# Fitting a helical minibinder to a YwpF-like protein

The target, a YwpF-like protein from Jeotgalibacillus: MKTFKLIQLQIVEEEQTRQFDLIDGLIINKEDDKQTWILEAFLPGADYDYFKDIQQKREDLEVWAVITSNKNDPAAFFAHVHEVKHVADKISVLFTGHLRNRRNEYAEQLLDHLVSTSDLSGEKLLEEFRDQMKERPRLKKV

The starting design, a 76-residue minibinder: SEFVRSQLRSTLKIRKRVIREIKEVEEEEEEDEEEEEELEDELFELALEFLELMQELPNEKDYAQFRSQLFTVLNQ

The predicted pose of the binder on its target:
């Protein structure tokens, strides 16, 4: 289990990401096979209704979090609001979720693309897959 | 408030003990992966319970103090 400082919090919405005024936060990696994480965010009281509504509707969220240093790229999570409570004039929001694995997502998309757009099979398919995983070219939609 | 602070301190003592037990298992060897997984799961659940108890604190100062203590305990 590893614990890090939460530096920045964004929620992916339909047309944009929404950044929150994060006062402080903590993130815990269980380091299990399911990539289970807890995020703790301390936020202005004005954000209460936003997160309470999400919790009550049991909505799935895509969360972008900057961890440890503001120089790091955001990590993406699929998460739920576990609990949101008032603490004085602020709120505490707890998320539970899983780290998004972009490498595995791309790998599945690439394999699907190669099978659909070529007649490669066996070792030739694997060789092409390995070569393209290194470069990660943009995949053409069909 | 004194009840919540007392519960948080008790939880930290339990966590320190669980962390020490996990480290002792890792040092001895990989005899029982199932037992090690159970201790890690227990520590993770205690971390979540600690965070839930923090949400019941009455002020920002206490909340921030217990976050710092949790961070320190979990990174030992």
């Amino acid at each position: 289990m590893k614990t890090f400082k939460l530096i920045q919090l964004q929620i992916v919405e339909e047309e944009q990401t929404r950044q929150f005024d994060l006062i402080d936060g903590l993130i815990i990696n269980k380091e299990d096979d399911k990539q289970t994480w807890i995020l703790e965010a301390f936020l202005p009281g004005a954000d209460y209704d936003y997160f309470k509504d999400i919790q009550q509707k049991r909505e799935d969220l895509e969360v972008w979090a900057v961890i440890t240093s503001n120089k790091n790229d955001p990590a993406a999570f699929f998460a739920h609001v576990h609990e949101v409570k008032h603490v004085a004039d602020k709120i505490s929001v707890l998320f539970t979720g899983h780290l998004r694995n972009r490498r595995n997502e791309y790998a599945e998309q690439l394999l699907d693309h190669l099978v659909s757009t070529s007649d490669l099979s066996g070792e030739k398919l694997l060789e092409e897959f390995r070569d393209q995983m290194k470069e990660r070219p943009r995949l053409k939609k069909v | 408030s004194e009840f919540v602070r007392s519960q948080l301190r008790s939880t930290l003592k339990i966590r320190k003990r669980v962390i020490r037990e996990i480290k002792e298992v890792e040092e001895e060897e990989e005899e029982d992966e199932e037992e090690e997984e159970e201790l890690e799961d227990e520590l993770f659940e205690l971390a979540l319970e600690f965070l839930e108890l923090m949400q019941e604190l009455p002020n920002e100062k206490d909340y921030a103090q217990f976050r710092s203590q949790l961070f320190t305990v979990l990174n030992q």

The site lies mostly on the target's β-strands, where nonpolar side chains such as Leu26, Ile38, Phe42 and Leu94 mingle with polar ones such as Asp24, Glu40, Ser92 and Lys90. Loops contribute Met1 and Lys30, among others. The binder lays helices 2 and 3 across this surface.

All structures and binding effects described here are computed predictions, not experimental measurements. Each mutant is built on and compared with the current lead, the best design up to that point.

## Helix 3 and the loop before it

What do N59S and F71A do together?

Prediction: The pair is computed to be favorable, and this mutant becomes the current lead. In the binder's loop, Asn59 grazes target Val87 and Ala88, while serine grazes only Val87. On helix 3, Phe71 rests against target Thr3, Phe4, Lys5 and Leu26, whereas alanine just reaches Thr3 and Leu26. Elsewhere, binder Leu48 meets target Thr96, and binder Asn75 gains a hydrogen bond to target Thr3. Removing the ring may let the helices settle differently, but neither replacement can be credited alone.

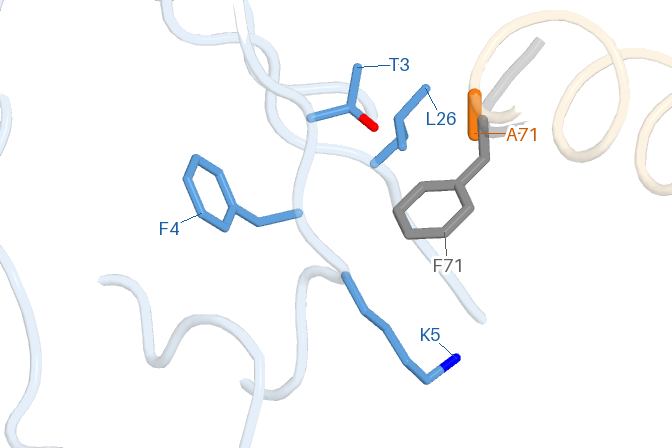
F71A, with the old side chain in gray, the new one in orange, and target Thr3, Phe4, Lys5 and Leu26 in blue. Each close-up shows one of several predicted models, with close polar atoms joined by dashes; the discussion ignores those that don't recur across predictions.

How does E60Q, on helix 3, fare?

Prediction: It is predicted to bind far worse. Binder Glu60 lies against target Phe42 and forms a salt bridge with target Lys90, despite the like charge of nearby Asp89. Glutamine has a similar shape but no charge. The mutant cannot be placed reliably on the target, so its contacts are unknown.

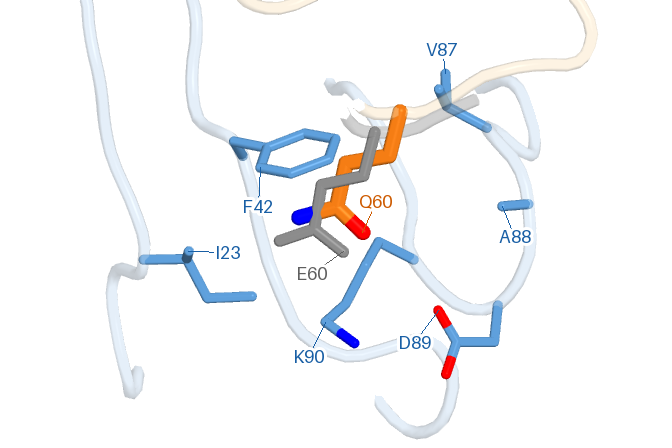
E60Q beside target Phe42, Asp89 and Lys90.

What about E60I combined with K16R?

Prediction: Predicted binding is sharply reduced. Position 16, on binder helix 1, has no lasting target contact with either side chain. Ile60 touches target Phe42, Ala88 and Lys90 but cannot form the salt bridge, a plausible cost in this design.

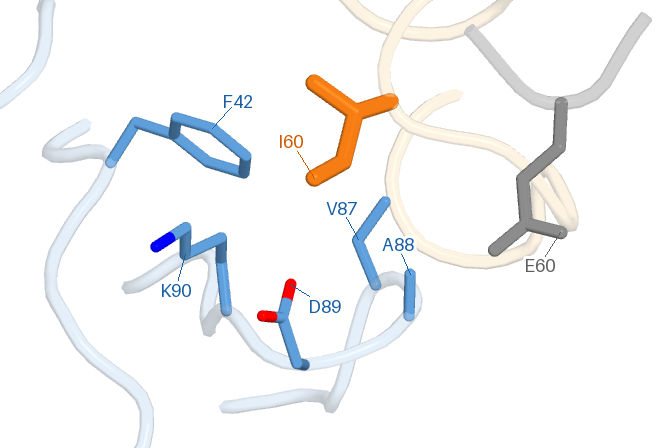
E60I near target Phe42, Ala88 and Lys90, with the old binder superimposed on the new pose.

## Helix 2 near the target's Lys30 loop

What follows from E28Q and E40K?

Prediction: Predicted binding is essentially unchanged, and the current lead stays. Binder loop position 28 makes no stable target contact before or after. On helix 2, binder Glu40 only brushes target Met1 and Lys30, while lysine hydrogen-bonds to the backbone of target Glu31. Binder Phe44 meanwhile loses touch with target Ile28.

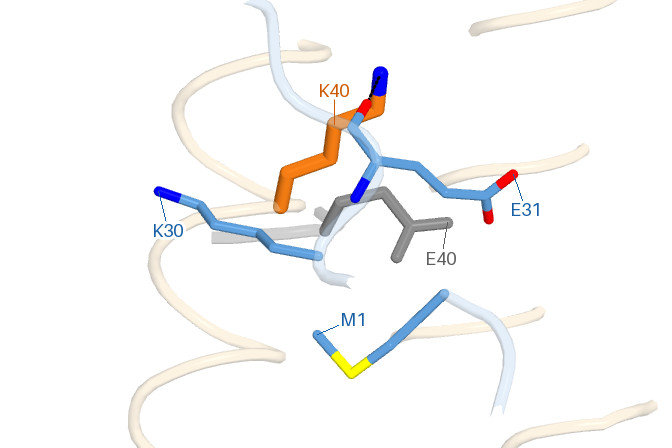
E40K with target Met1, Lys30 and Glu31.

And E40K by itself?

Prediction: The replacement is computed to be roughly neutral and is not kept. The bond to target Glu31 reappears, while binder Phe44 loses its packing against target Ile28, as does binder Glu60 against target Lys90. A new hydrogen bond need not bring a net gain, perhaps because it merely replaces one to water.

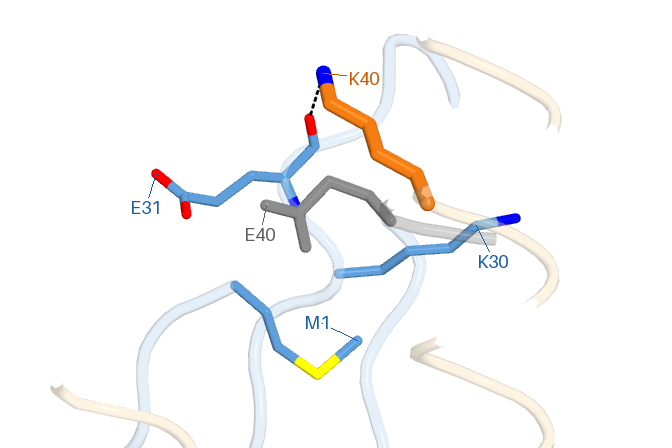
E40K alone, beside target Met1, Lys30 and Glu31.

## Helix 3 at the strands, and the neighboring helix 1

What does E60I do without a partner?

Prediction: It is predicted to weaken binding greatly, so the earlier loss does not require K16R. Isoleucine again meets target Phe42, Ala88 and Lys90, and binder Leu51 picks up target Ile38. In this background, the added nonpolar contact apparently cannot make up for the salt bridge.

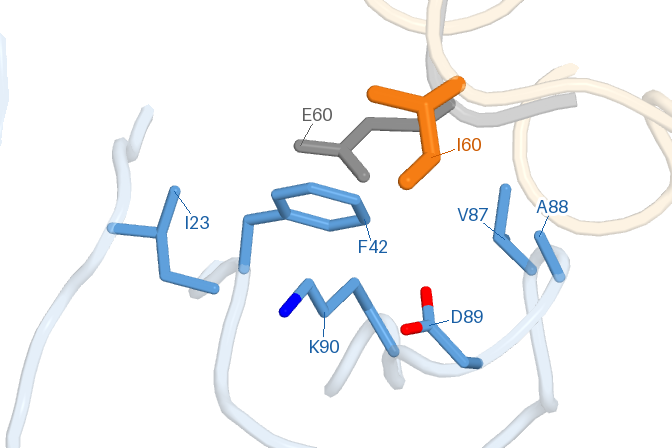
E60I among target Phe42, Ala88, Asp89 and Lys90.

How does the design respond to R15M, on helix 1?

Prediction: Predicted binding is improved, and R15M joins N59S and F71A in the current lead. Neither arginine nor methionine holds a contact with the target, and binder Phe44 and Leu48 lose contact with target Ile28 and Thr96, respectively. The contacts do not explain the gain, though an effect on the binder's own fold is possible.

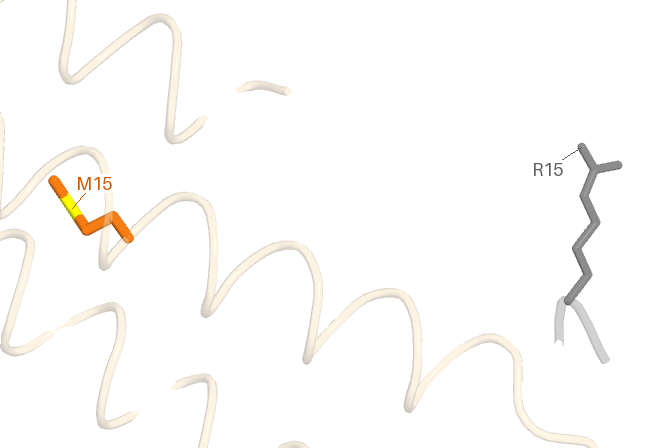
R15M, with the old binder overlaid on the new pose and no target residue near enough to show.

What happens with Y63W, on helix 3?

Prediction: This is computed to be strongly unfavorable. Binder Tyr63 sits against target Glu40, Phe42, Val87 and Ser92, hydrogen-bonding to Glu40 and Ser92. Tryptophan keeps the Glu40 bond and reaches target Asp24, and binder Arg67 gains a bond to the backbone of target Gly25, but position 63 loses Ser92 entirely. Tyrosine's smaller ring and hydroxyl seem better matched to this partly polar patch.

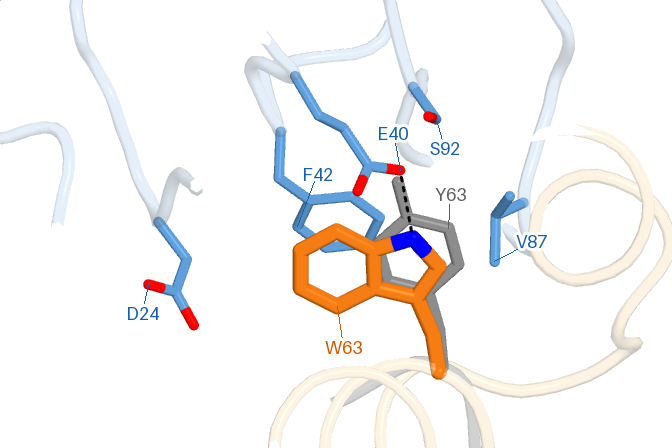
Y63W with target Asp24, Glu40, Phe42, Val87 and Ser92.

What is the effect of S10R, on helix 1?

Prediction: The mutant is predicted to bind about as well as the current lead and is not carried forward. Neither side chain engages the target consistently, which fits the lack of change.

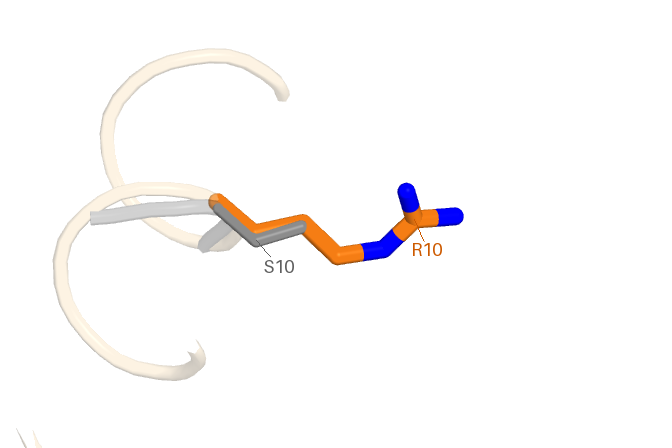
S10R, with no target residue within drawing range.

## Along the contact faces of helices 2 and 3

How do L51K and E56H, both on helix 2, fare?

Prediction: Together they are predicted to weaken binding severely. Binder Leu51 lies against target Glu40 and Leu94, and binder Glu56 forms a salt bridge with target Lys85. No dependable pose emerges for the mutant. Placing a charge beside Leu94 or removing the acid beside Lys85 could each be responsible.

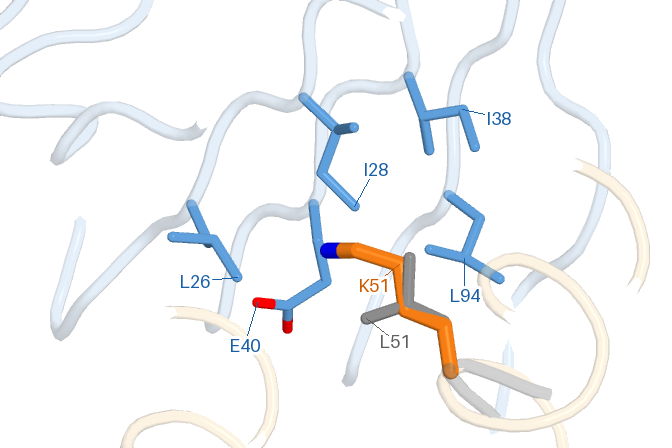
L51K near target Ile38, Glu40 and Leu94.

What do F44Y and Q55V do on the same helix?

Prediction: Predicted binding is reduced. Tyrosine keeps binder Phe44's contacts with target Met1, Lys30, Thr36 and Ile38. Binder Gln55 touches target Glu83, Lys85 and Leu94 and hydrogen-bonds to Ser92's side chain and backbone, whereas valine meets only Lys85 and Val87. Binder Glu56 also loses its salt bridge to target Lys85. The lost polar contacts are a likely cause, although the replacements are not separated.

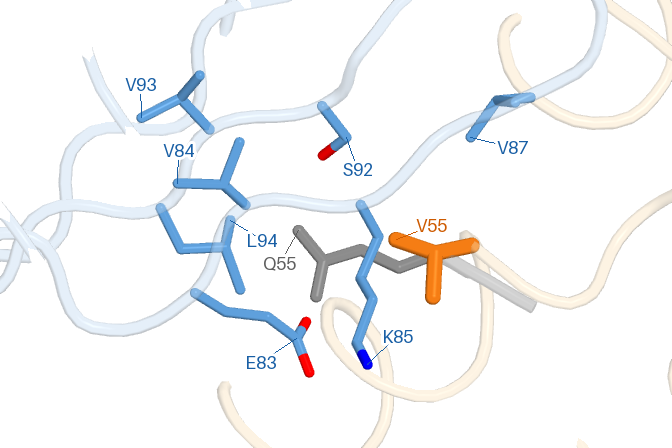
Q55V with target Glu83, Lys85, Val87, Ser92 and Leu94.

What if E60I comes with E2F?

Prediction: Predicted binding is about unchanged, and neither replacement is kept. Position 2, on binder helix 1, has no persistent target contact either way, and Ile60 again touches target Phe42, Ala88 and Lys90. These contacts do not explain why isoleucine is now tolerated. E2F or the inherited R15M may compensate, so the value of the salt bridge appears to depend on context.

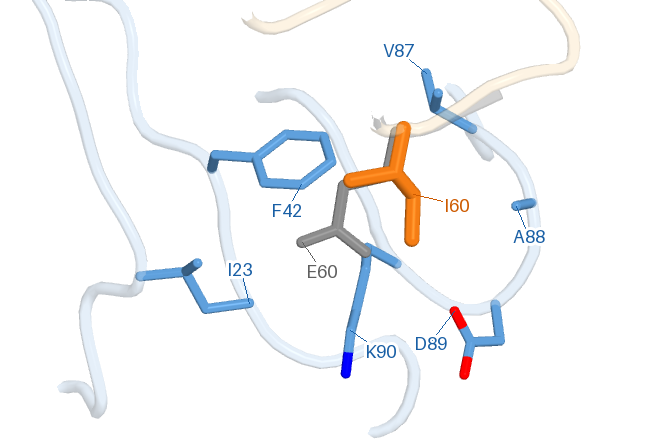
E60I beside target Phe42, Val87, Ala88 and Lys90.

What does D41P do to helix 2?

Prediction: The mutant is predicted to bind much worse. Binder Asp41 forms a salt bridge with target Lys30, while proline holds no target contact. Binder Glu42 takes over the pairing and binder Phe44 regains target Ile28, so the cost may partly reflect proline's tendency to disrupt a helical backbone.

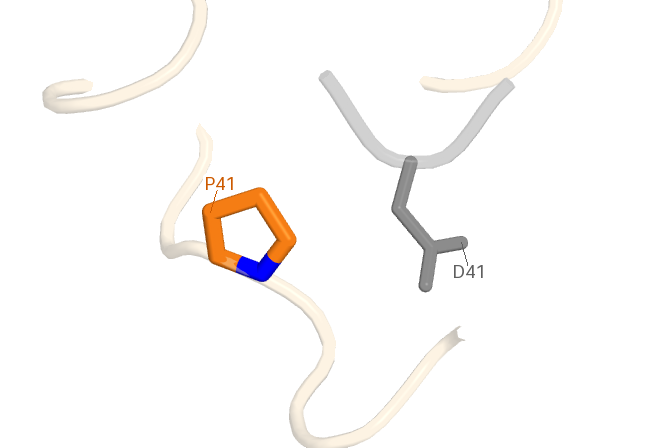
D41P, with the old binder superimposed on the new pose and no target residue close enough to draw.

How does Y63W behave alongside E40M?

Prediction: The combination is computed to be unfavorable. Binder Met40 settles against target Met1, which the glutamate only skims. Trp63 touches target Glu40, Phe42 and Val87 but makes none of tyrosine's hydrogen bonds. Binder Arg67 and Leu70 lose packing against target Asp24 and Leu26, respectively, although new contacts form at target Gly25 and Thr96. Both tryptophan mutants lack tyrosine's link to target Ser92, suggesting that it matters.

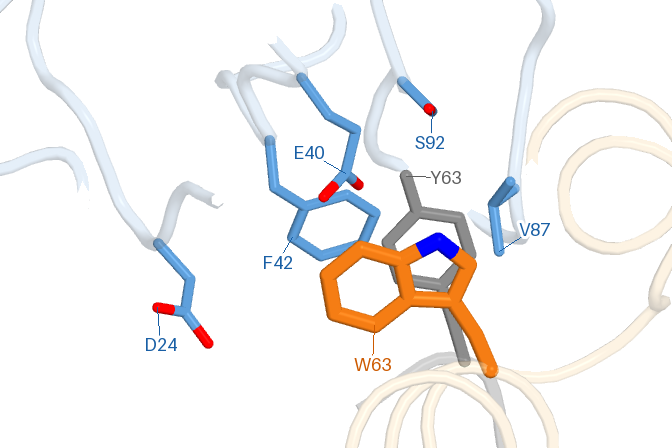
Y63W among target Asp24, Glu40, Phe42, Val87 and Ser92.

## Helix 1 and the loop beside target Ala88

What comes of M15L with P58S?

Prediction: The pair is computed to be about neutral, leaving the current lead in place. Binder position 15 still makes no regular target contact, and loop position 58 lightly touches target Ala88 as either proline or serine.

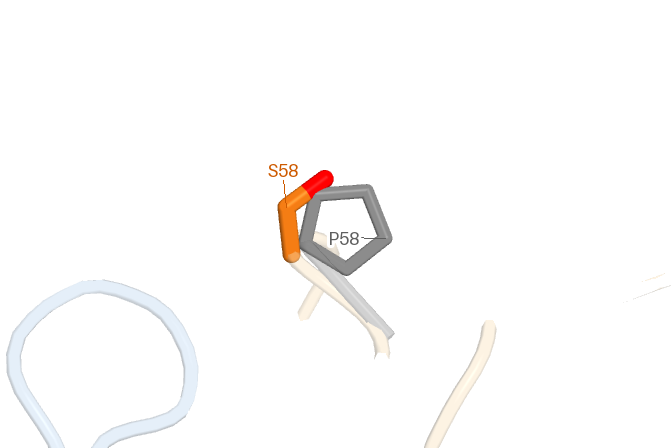
P58S, with no target residue near enough to appear.

## The patch around target Met1 and Ile38

What happens with L43V and F44Q, on helix 2?

Prediction: Predicted binding is greatly reduced. Binder Leu43 leans on target Met1, and binder Phe44 spans target Met1, Lys30, Thr36 and Ile38. The mutant's position on the target is too uncertain to assign contacts. Shortening one side chain and making the other polar probably removes useful hydrophobic surface.

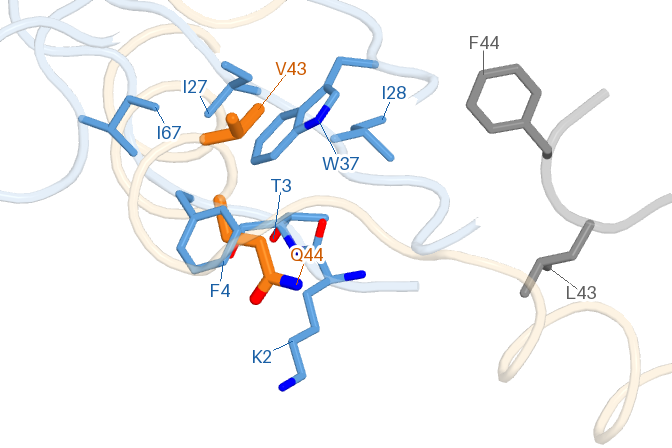
F44Q and L43V, with the mutant overlaid on the earlier design's pose, near target Lys2, Thr3, Phe4 and Ile28.

How does F44V fare on its own?

Prediction: It is predicted to weaken binding substantially. Valine retains target Met1 and Lys30 but loses Thr36 and Ile38. Being hydrophobic seems insufficient here, and the reach of the ring probably counts as well.

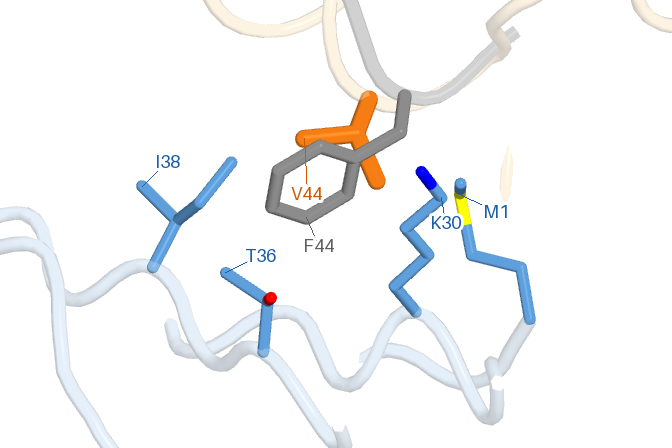
F44V with target Met1, Lys30, Thr36 and Ile38.

## The whole interface

The best design carries R15M, N59S and F71A. It has a confidently modelled interface and is predicted to bind far better than the starting design.

Its sequence: SEFVRSQLRSTLKIMKRVIREIKEVEEEEEEDEEEEEELEDELFELALEFLELMQELPSEKDYAQFRSQLATVLNQ

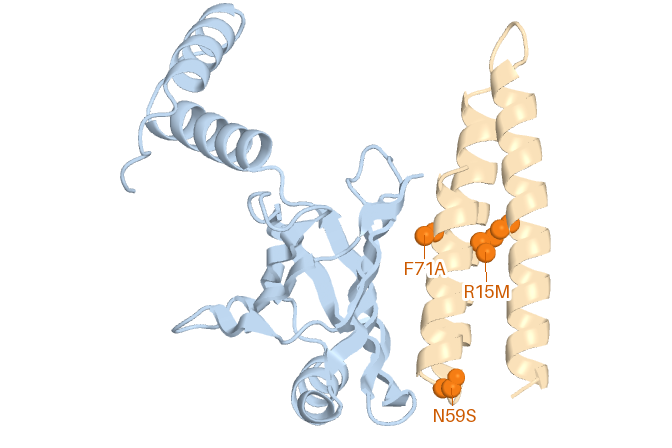
The final complex, with the target in pale blue, the binder in pale orange, and the side chains changed by R15M, N59S and F71A as orange spheres.

On binder helix 2, the predictions favor phenylalanine at 44, reaching target Thr36 and Ile38, and aspartate over proline at 41, facing target Lys30. Paired replacements give less direct support for nonpolar Leu43 and Leu51, for Gln55 hydrogen-bonding to target Ser92, and for acidic Glu56 beside target Lys85.

On helix 3, they favor tyrosine at 63, bonded to target Glu40 and Ser92, and generally glutamate at 60, opposite target Lys90. Binder Arg67 also pairs with target Asp24 and Glu40, though it is never varied. A large ring at 71 appears dispensable, at least alongside Ser59, and away from the interface methionine is preferred to arginine at 15.

The predictions argue against a small or polar nonaromatic residue at binder position 44, proline at 41 and tryptophan at 63. They also advise caution in removing the charge at 60 or trading away the hydrogen bonds to target Ser92.